# Fitting a helical minibinder to an RNA 2',3'-cyclic phosphodiesterase

The site on this Bacillota RNA 2',3'-cyclic phosphodiesterase poses a problem of mixed chemistry. Glutamates and bare backbone groups, which need polar partners once covered, lie among leucines, prolines and aromatic rings on a few strands, loops and a helix. A binder has to accommodate both kinds of surface.

Target sequence: MRLFIAINFGDRALDAFEAARERLRAQAGRANYSRRENLHLTLAFLGELPGSRLADIEAAMSAAAAGAGAFTLSFDHAGRFRREGGDIWWLGAADCPALTALQSRLASELRARGFALEDRRFYPHLTLARRVFGAADPRSLLAGAVPCRVSGMSLMLSERPEGKLTYTELFYAAFAR

Starting binder, 63 residues: MSRRRLSARTRARLRRILRILHRLVKRLTREMRRAGGRASPEVKRAWRVARRLLIRIIEALAQ

Here is the predicted structure of the unmutated complex.
Amino acid sequence: MRLFIAINFGDRALDAFEAARERLRAQAGRANYSRRENLHLTLAFLGELPGSRLADIEAAMSAAAAGAGAFTLSFDHAGRFRREGGDIWWLGAADCPALTALQSRLASELRARGFALEDRRFYPHLTLARRVFGAADPRSLLAGAVPCRVSGMSLMLSERPEGKLTYTELFYAAFAR
Amino acid sequence: MSRRRLSARTRARLRRILRILHRLVKRLTREMRRAGGRASPEVKRAWRVARRLLIRIIEALAQ
């Protein structure tokens, strides 16, 4: 099973993210645009794991959540990662020490339970589109800052049933505060 | 370790069941989240059973 841990967002935030995605589409044209239900911020990518590991992942998430409180994450800019097969466009958040601390605690709890994690710097972003070849102005994508209350994190299953990328929430860990 | 291949007909049936289970697990997980731990025993049991079935079917299709 292909697994990752993410922050999901409510309808008010998703409406703003979709508006930004449509502004990108109007400028850049054809690409692989993320569907509303797939918009998220990834905290940890776990990769391919057997179902027998789910209890350990849930324990790591619960332990990290017990040390966390709710916080506000503000999406206030856009950017891209350049790729030869088309760029990845994303929304970025203002500096958020609570988010960085959460991700660091989660990674520590997962590693303590034997999970292999990528050694990359945590760079929080919400992907709008992949395989983008067209041009756009990143400063035009958000009408204003999008404040989001974050009070928990989700374990997500990634699948492509019949070729359609589908994320299923398997577990939710609410923050203690 | 002996592995048995599923017939194409059986795999198609399991994929149909998997689609139903995906919707059910999504709904039950949302109910568990909204309830915060005060979900009824019936909802908790249904969530555990639906999740276990989902996982077993995914693993069976992965052979």

All structures and binding changes here come from computational prediction, not from the lab.

Initially, the binder's first helix runs from target E162, which pairs with R19, to target E169, which pairs with R33. The second helix sets W47 against target F171, R51 against E58 and L170, and I55 and I58 against M1, while binder E59 reaches the backbone of target G51. Each variant is made from, and compared with, the parent sequence, meaning the best design so far.

## R33H/R48Y

It seems from the prediction that R33H/R48Y binds more strongly than the parent sequence. On the first helix, R33 forms a salt bridge with target E169 and rests on Y172. Histidine hydrogen-bonds to E169 and packs against both residues, although binder T29 loses its hydrogen bond to the E169 backbone. Position 48, on the second helix, has no steady contact either way. A compact polar ring plausibly suits this spot, but the swaps cannot be credited separately. Both carry forward.

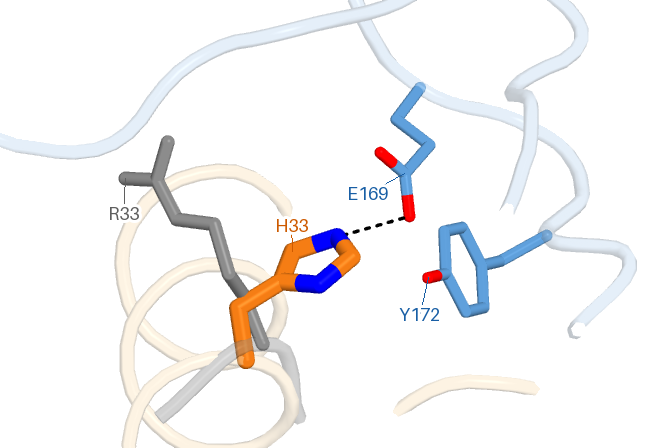
R33H beside target E169 and Y172, with the old binder laid onto the new pose, the old side chain gray, the new one orange and target residues blue. Only one of the repeated predictions is pictured each time, with dashes for its possible hydrogen bonds; the description keeps to bonds found in a majority of the models.

## L54Y

The predicted affinity of L54Y shows a steep decline from the parent sequence. Binder L54, on the second helix, only grazes target T168 and L170, yet with tyrosine the complex has no reliable placement. I infer that there is too little room for a large ring with a hydroxyl. Leucine stays.

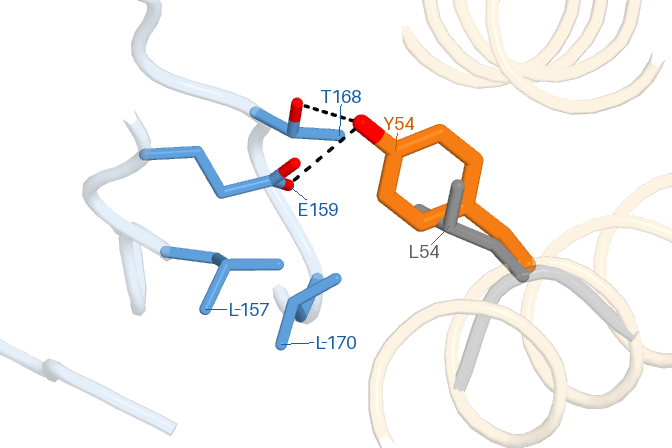
L54Y near target L157, E159, T168 and L170.

## R51N/E59D

For R51N/E59D, the modelled consequence for complex formation is a loss. Asparagine keeps binder R51's packing on target L170 and the hydrogen bond to its backbone, but gives up the salt bridge to target E58. The shorter D59 no longer hydrogen-bonds to target G51. Binder W47 picks up contacts with E169 and Y172, while R19 loses its bridge to E162. Either shortening could be costly, and neither is kept.

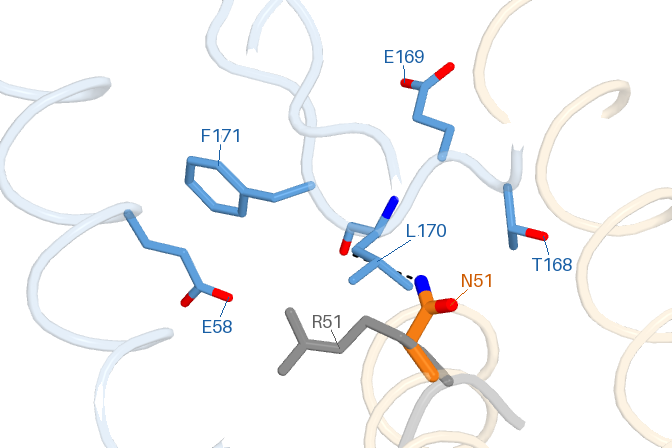
R51N among target E58, T168, E169, L170 and F171.

## E59Q

I'd call E59Q a loser for predicted binding. Glutamine has about the reach of glutamate, yet it merely brushes target G51 and S52, and the backbone hydrogen bond is gone. This suggests that length is not enough: the loop probably favors a charged carboxylate as its hydrogen-bond acceptor. E59 stays.

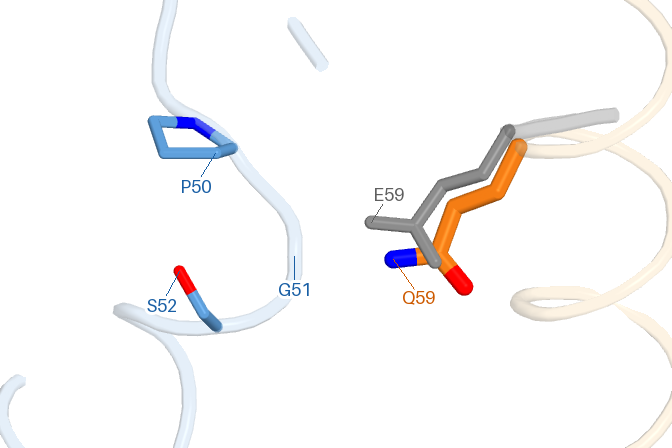
E59Q beside target P50, G51 and S52.

## I58N

What I58N does, basically, is cut predicted binding sharply. Binder I58, late in the second helix, packs against target M1, and with asparagine the model finds no convincing complex. An amide is a poor partner for methionine and is also less at home in a helix, either of which could explain the loss. Isoleucine is retained.

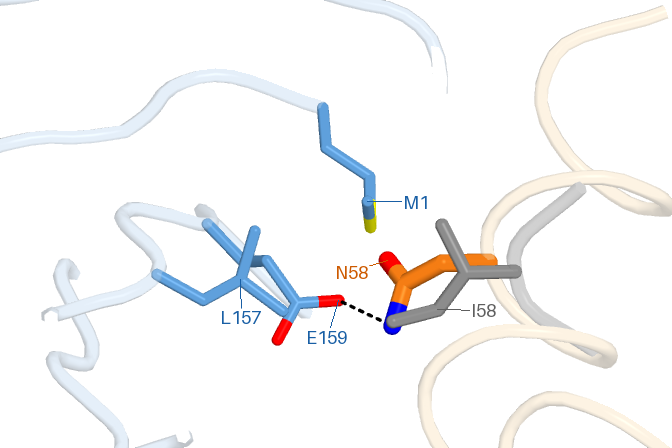
I58N near target M1, L157 and E159.

## R19L/R51Y/E59I

The R19L/R51Y/E59I variant appears, in the model, to bind far less strongly than the parent sequence. The swaps remove the groups that form salt bridges to target E162 and E58 and the hydrogen bond to G51, and no dependable pose remains. Trading so much polar pairing for uncharged bulk probably leaves target groups unsatisfied, though no single swap can be blamed. All are dropped.

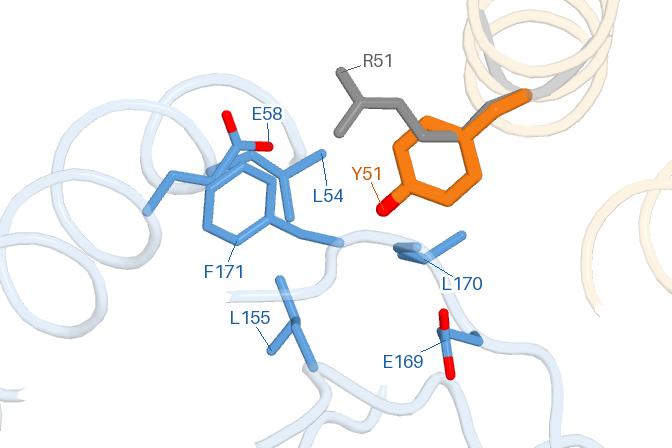
R51Y near target L54, E58, L170 and F171, with the variant laid onto the earlier design's pose.

## R19A/W47Y/I55L

Computed affinity for R19A/W47Y/I55L falls far below that of the parent sequence. Alanine cannot pair with target E162 as R19 does. Tyrosine replaces the indole lying on target L170 and F171, and leucine moves the branch point of the side chain touching target M1 and L54. The binder's placement becomes uncertain, so the culprit is unknown, and the parent sequence stands.

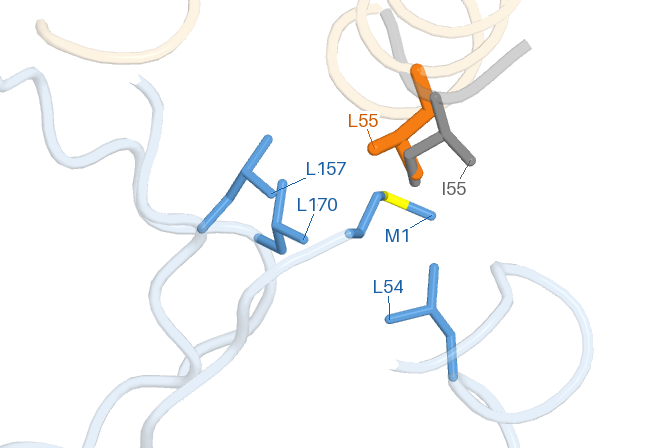
I55L among target M1, L54, L157 and L170.

## H22I

With H22I, the predicted effect on complex formation is a large gain. H22, in the middle of the first helix, hydrogen-bonds to target E159 and T168. Isoleucine gives up those bonds and packs on target P161, while binder R19 adds packing on E162 and I58 on L157. Exposed hydrogen bonds compete with water, so a nonpolar contact with proline may be worth more here, and it seems to seat both helices better. H22I joins the parent sequence.

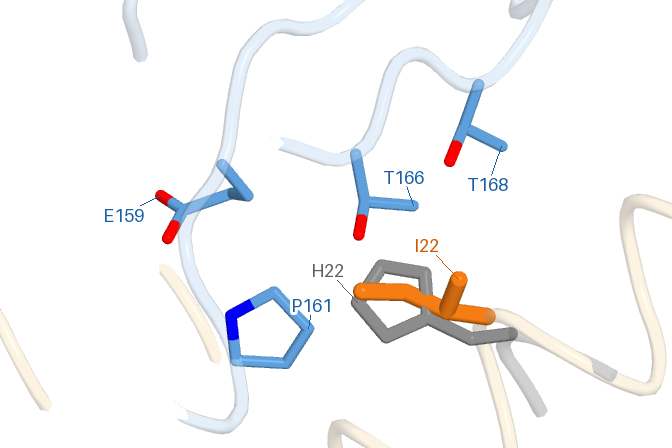
H22I beside target E159, P161, T166 and T168.

## E59K

I'd count E59K a heavy loser for modelled binding. Lysine reverses the charge and cannot accept a hydrogen bond from the target G51 backbone, and the complex no longer settles into a credible arrangement. Together with the milder loss for glutamine, this points to a preference for negative charge. Glutamate stays.

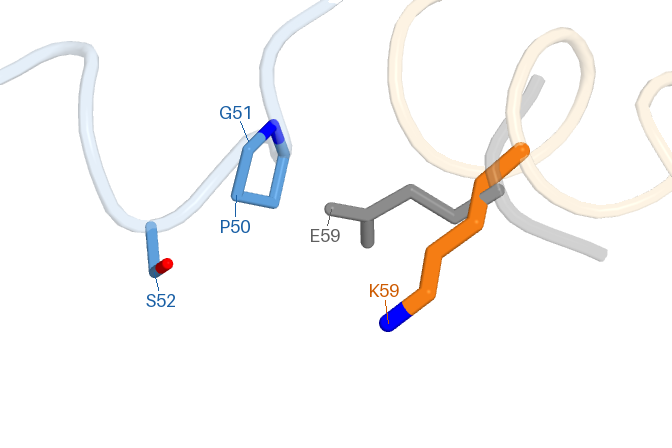
E59K beside target P50, G51 and S52.

## R38G

Essentially, R38G leaves predicted binding as it was. The position lies in the loop between the binder's helices, and neither arginine nor glycine makes a lasting contact with the target. The side chain appears dispensable, but with nothing gained the swap is not adopted.

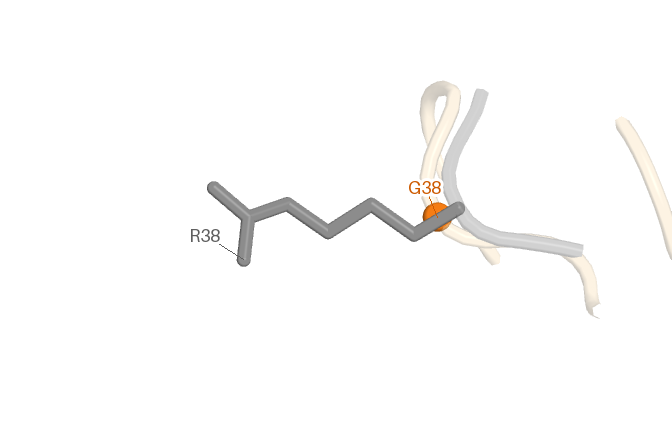
R38G, with no target residue close enough to be drawn.

## R19V/I22L

It seems that R19V/I22L binds about as strongly as the parent sequence in the model. Valine loses R19's salt bridge to target E162 and its contact with P161, but still packs on E162. Leucine keeps position 22 on P161 and also reaches T168. The bridge thus looks expendable, at least alongside L22, whose extra packing might compensate. The parent sequence is unchanged.

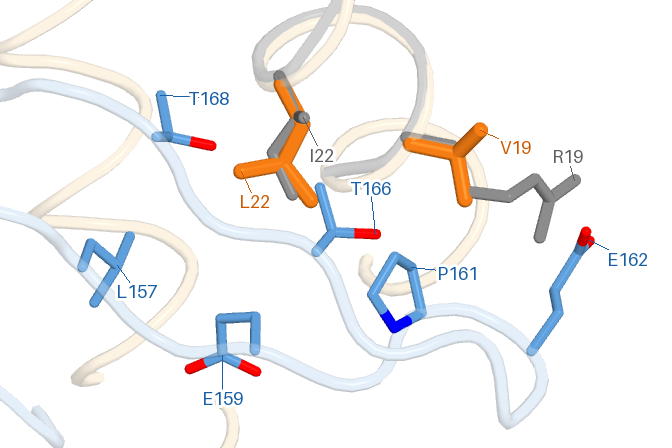
R19V and I22L near target E159, P161, E162 and T168.

## V25S/R51M/I55L

The affinity forecast for V25S/R51M/I55L is a severe decline. Serine takes away nonpolar surface that V25 sets against target T168, methionine cannot form R51's salt bridge to target E58, and leucine reshapes the contact with target M1 and L54. No trustworthy pose emerges. I55L has now appeared in two large losses, but never alone, so its part is unresolved. None is kept.

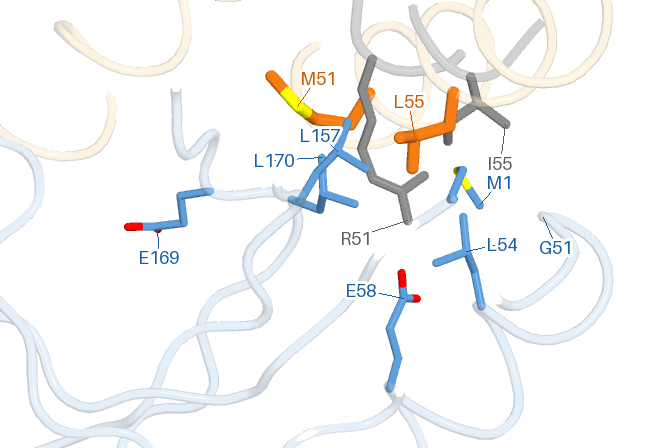
R51M and I55L near target M1, L54, E58 and L170.

## H33I

For H33I, the computed result for complex formation is a large loss. Isoleucine still packs on target E169 and Y172 but cannot hydrogen-bond to the glutamate. Binder T29 regains its bond to the E169 backbone and W47 gains packing on F171, evidently without making up the difference. I infer that the side chain covering this carboxylate should also pair with it. Histidine stays.

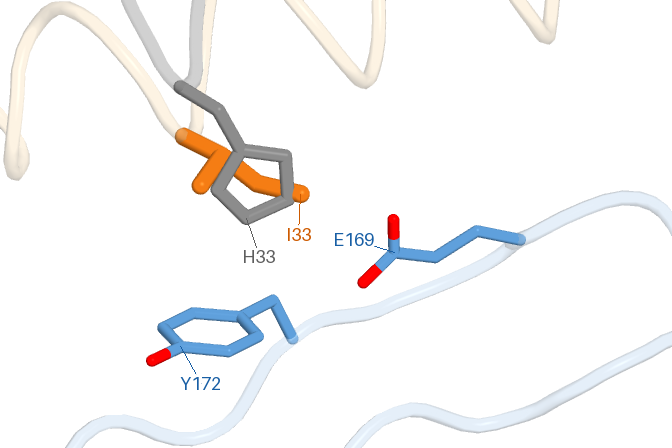
H33I against target E169 and Y172.

## I55V

I'd call I55V neutral for predicted binding. Valine is one carbon smaller, keeps isoleucine's branching close to the backbone, and touches the same target residues, M1 and L54. The extra carbon apparently adds little to this hydrophobic contact. The parent sequence keeps isoleucine.

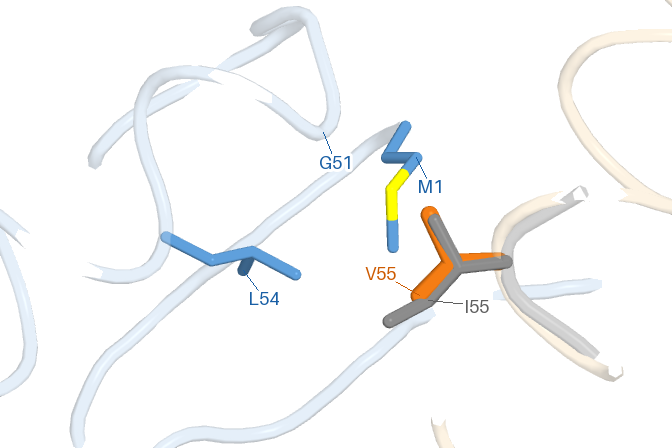
I55V near target M1, G51 and L54.

## H33Y

What H33Y does, in short, is greatly reduce modelled binding. Tyrosine packs on target F171 and Y172 and abandons E169. Binder L18 gains contact with E159 and T29 bonds to the E169 backbone, but W47 and R51 both lose their packing on target L170. The longer ring seems to shift the binder and, like isoleucine, it fails to pair with the glutamate. Histidine remains.

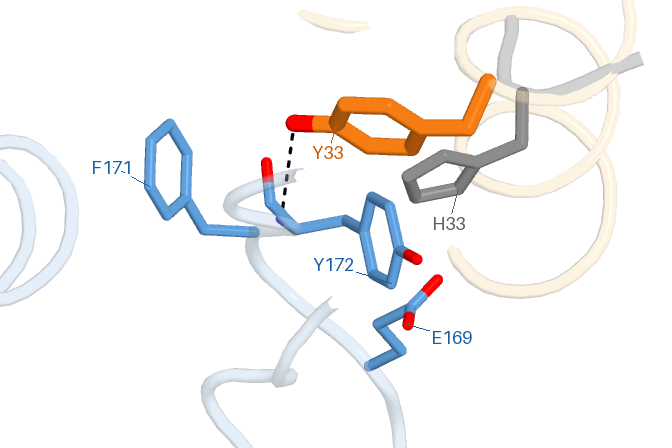
H33Y near target E169, F171 and Y172, with the old binder laid onto the new pose.

## I22E/K26E/E59L

By prediction, the I22E/K26E/E59L variant binds much less strongly than the parent sequence. Glutamate replaces both the isoleucine on target P161 and the lysine that skims target T166, Y167 and T168, while leucine removes the acceptor for the G51 backbone. The model cannot place the binder with confidence. New acids facing an acidic surface may be repelled, but the loss of E59 could also contribute. All are discarded.

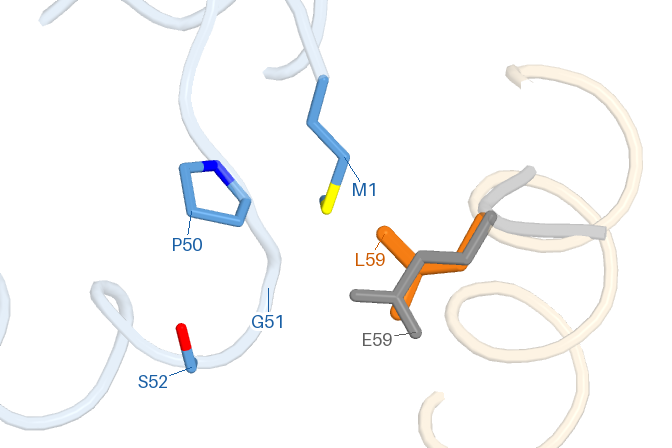
E59L near target M1, P50, G51 and S52, with the variant laid onto the earlier design's pose.

## L18R/E31A/W47F

Predicted affinity for L18R/E31A/W47F shows an improvement over the parent sequence. L18 hardly reaches target E159, whereas arginine packs on P161. Phenylalanine preserves W47's contact with target L170, and position 31 has no steady contact before or after. Binder K26 gains a hydrogen bond to the Y167 backbone and I58 packs on E159, while I22 comes off P161 and R19 loses its packing on E162. Added positive charge may suit this acidic site, though no swap is isolated. All three carry forward.

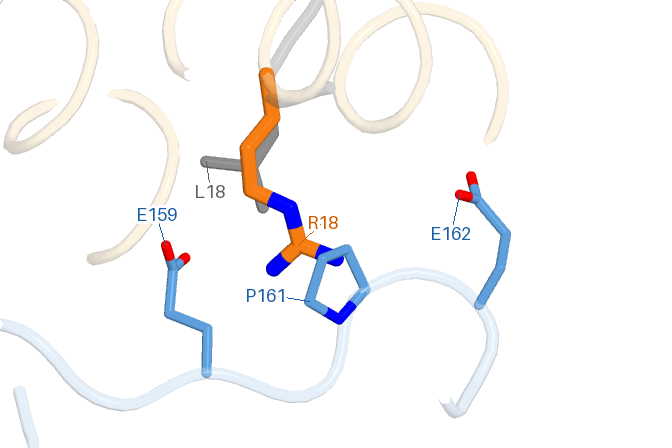
L18R beside target E159, P161 and E162.

## H33R/F47M/Y48F

With H33R/F47M/Y48F, complex formation is expected to suffer a large loss. Arginine forms a salt bridge with target E169 and touches N8, but leaves Y172. Methionine loses F47's contact with L170, and F48 lacks even Y48's light touch on F171. Binder R51 switches from target E58 to E169 and its backbone. I58 packs on M1, but R18 leaves P161 and K26 releases Y167. The interface appears to have slipped, through no swap that can be singled out, and the parent sequence stands.

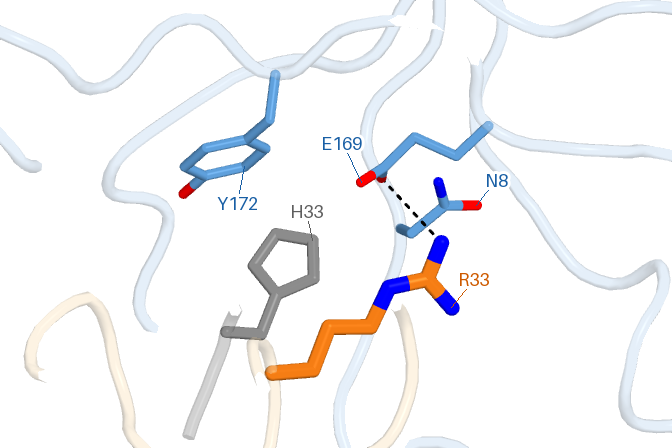
H33R near target N8, E169 and Y172.

## The best design

The best design overall carries L18R/H22I/E31A/R33H/W47F/R48Y. It is predicted to bind far better than the starting binder, and its interface is modelled with confidence.

Final sequence: MSRRRLSARTRARLRRIRRILIRLVKRLTRAMHRAGGRASPEVKRAFYVARRLLIRIIEALAQ

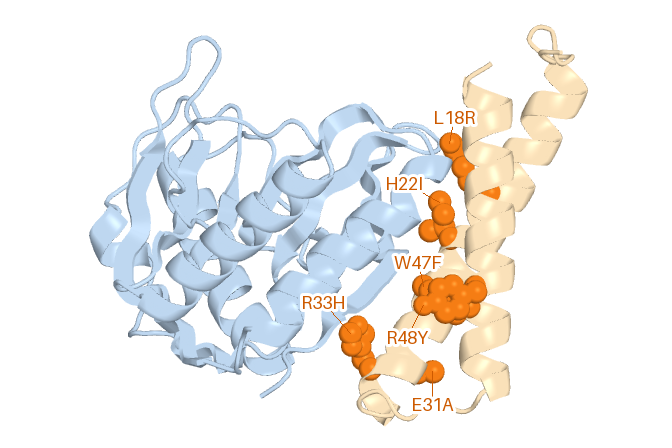
The whole final complex, with the target pale blue, the binder pale orange and side chains that differ from the start shown as orange spheres.

## What this target wants from a binder

On the first helix, the predictions favor histidine at 33, hydrogen-bonding to target E169 while packing on Y172; isoleucine and tyrosine are poor substitutes. Position 22 does best with an aliphatic side chain, although in the final model it is binder R18 that covers target P161. V25, K26 and T29 follow the target strand from Y167 to E169. R19 pairs with target E162, but that bridge appears negotiable.

On the second helix, the favored arrangement has an aromatic ring at 47 against target L170, and arginine at 51 reaching target E58 and the L170 backbone, though both positions were varied only in combination. Isoleucine or valine at 55 suits target M1 and L54. The models also prefer leucine over tyrosine at binder 54, isoleucine over asparagine at 58, and glutamate at 59 for the target G51 backbone.

The predictions therefore argue against extra bulk at binder 54, a polar amide at 58, and neutralizing or reversing the charge at 59. More tentatively, they disfavor acids at 22 and 26 and stripping several polar pairings at once.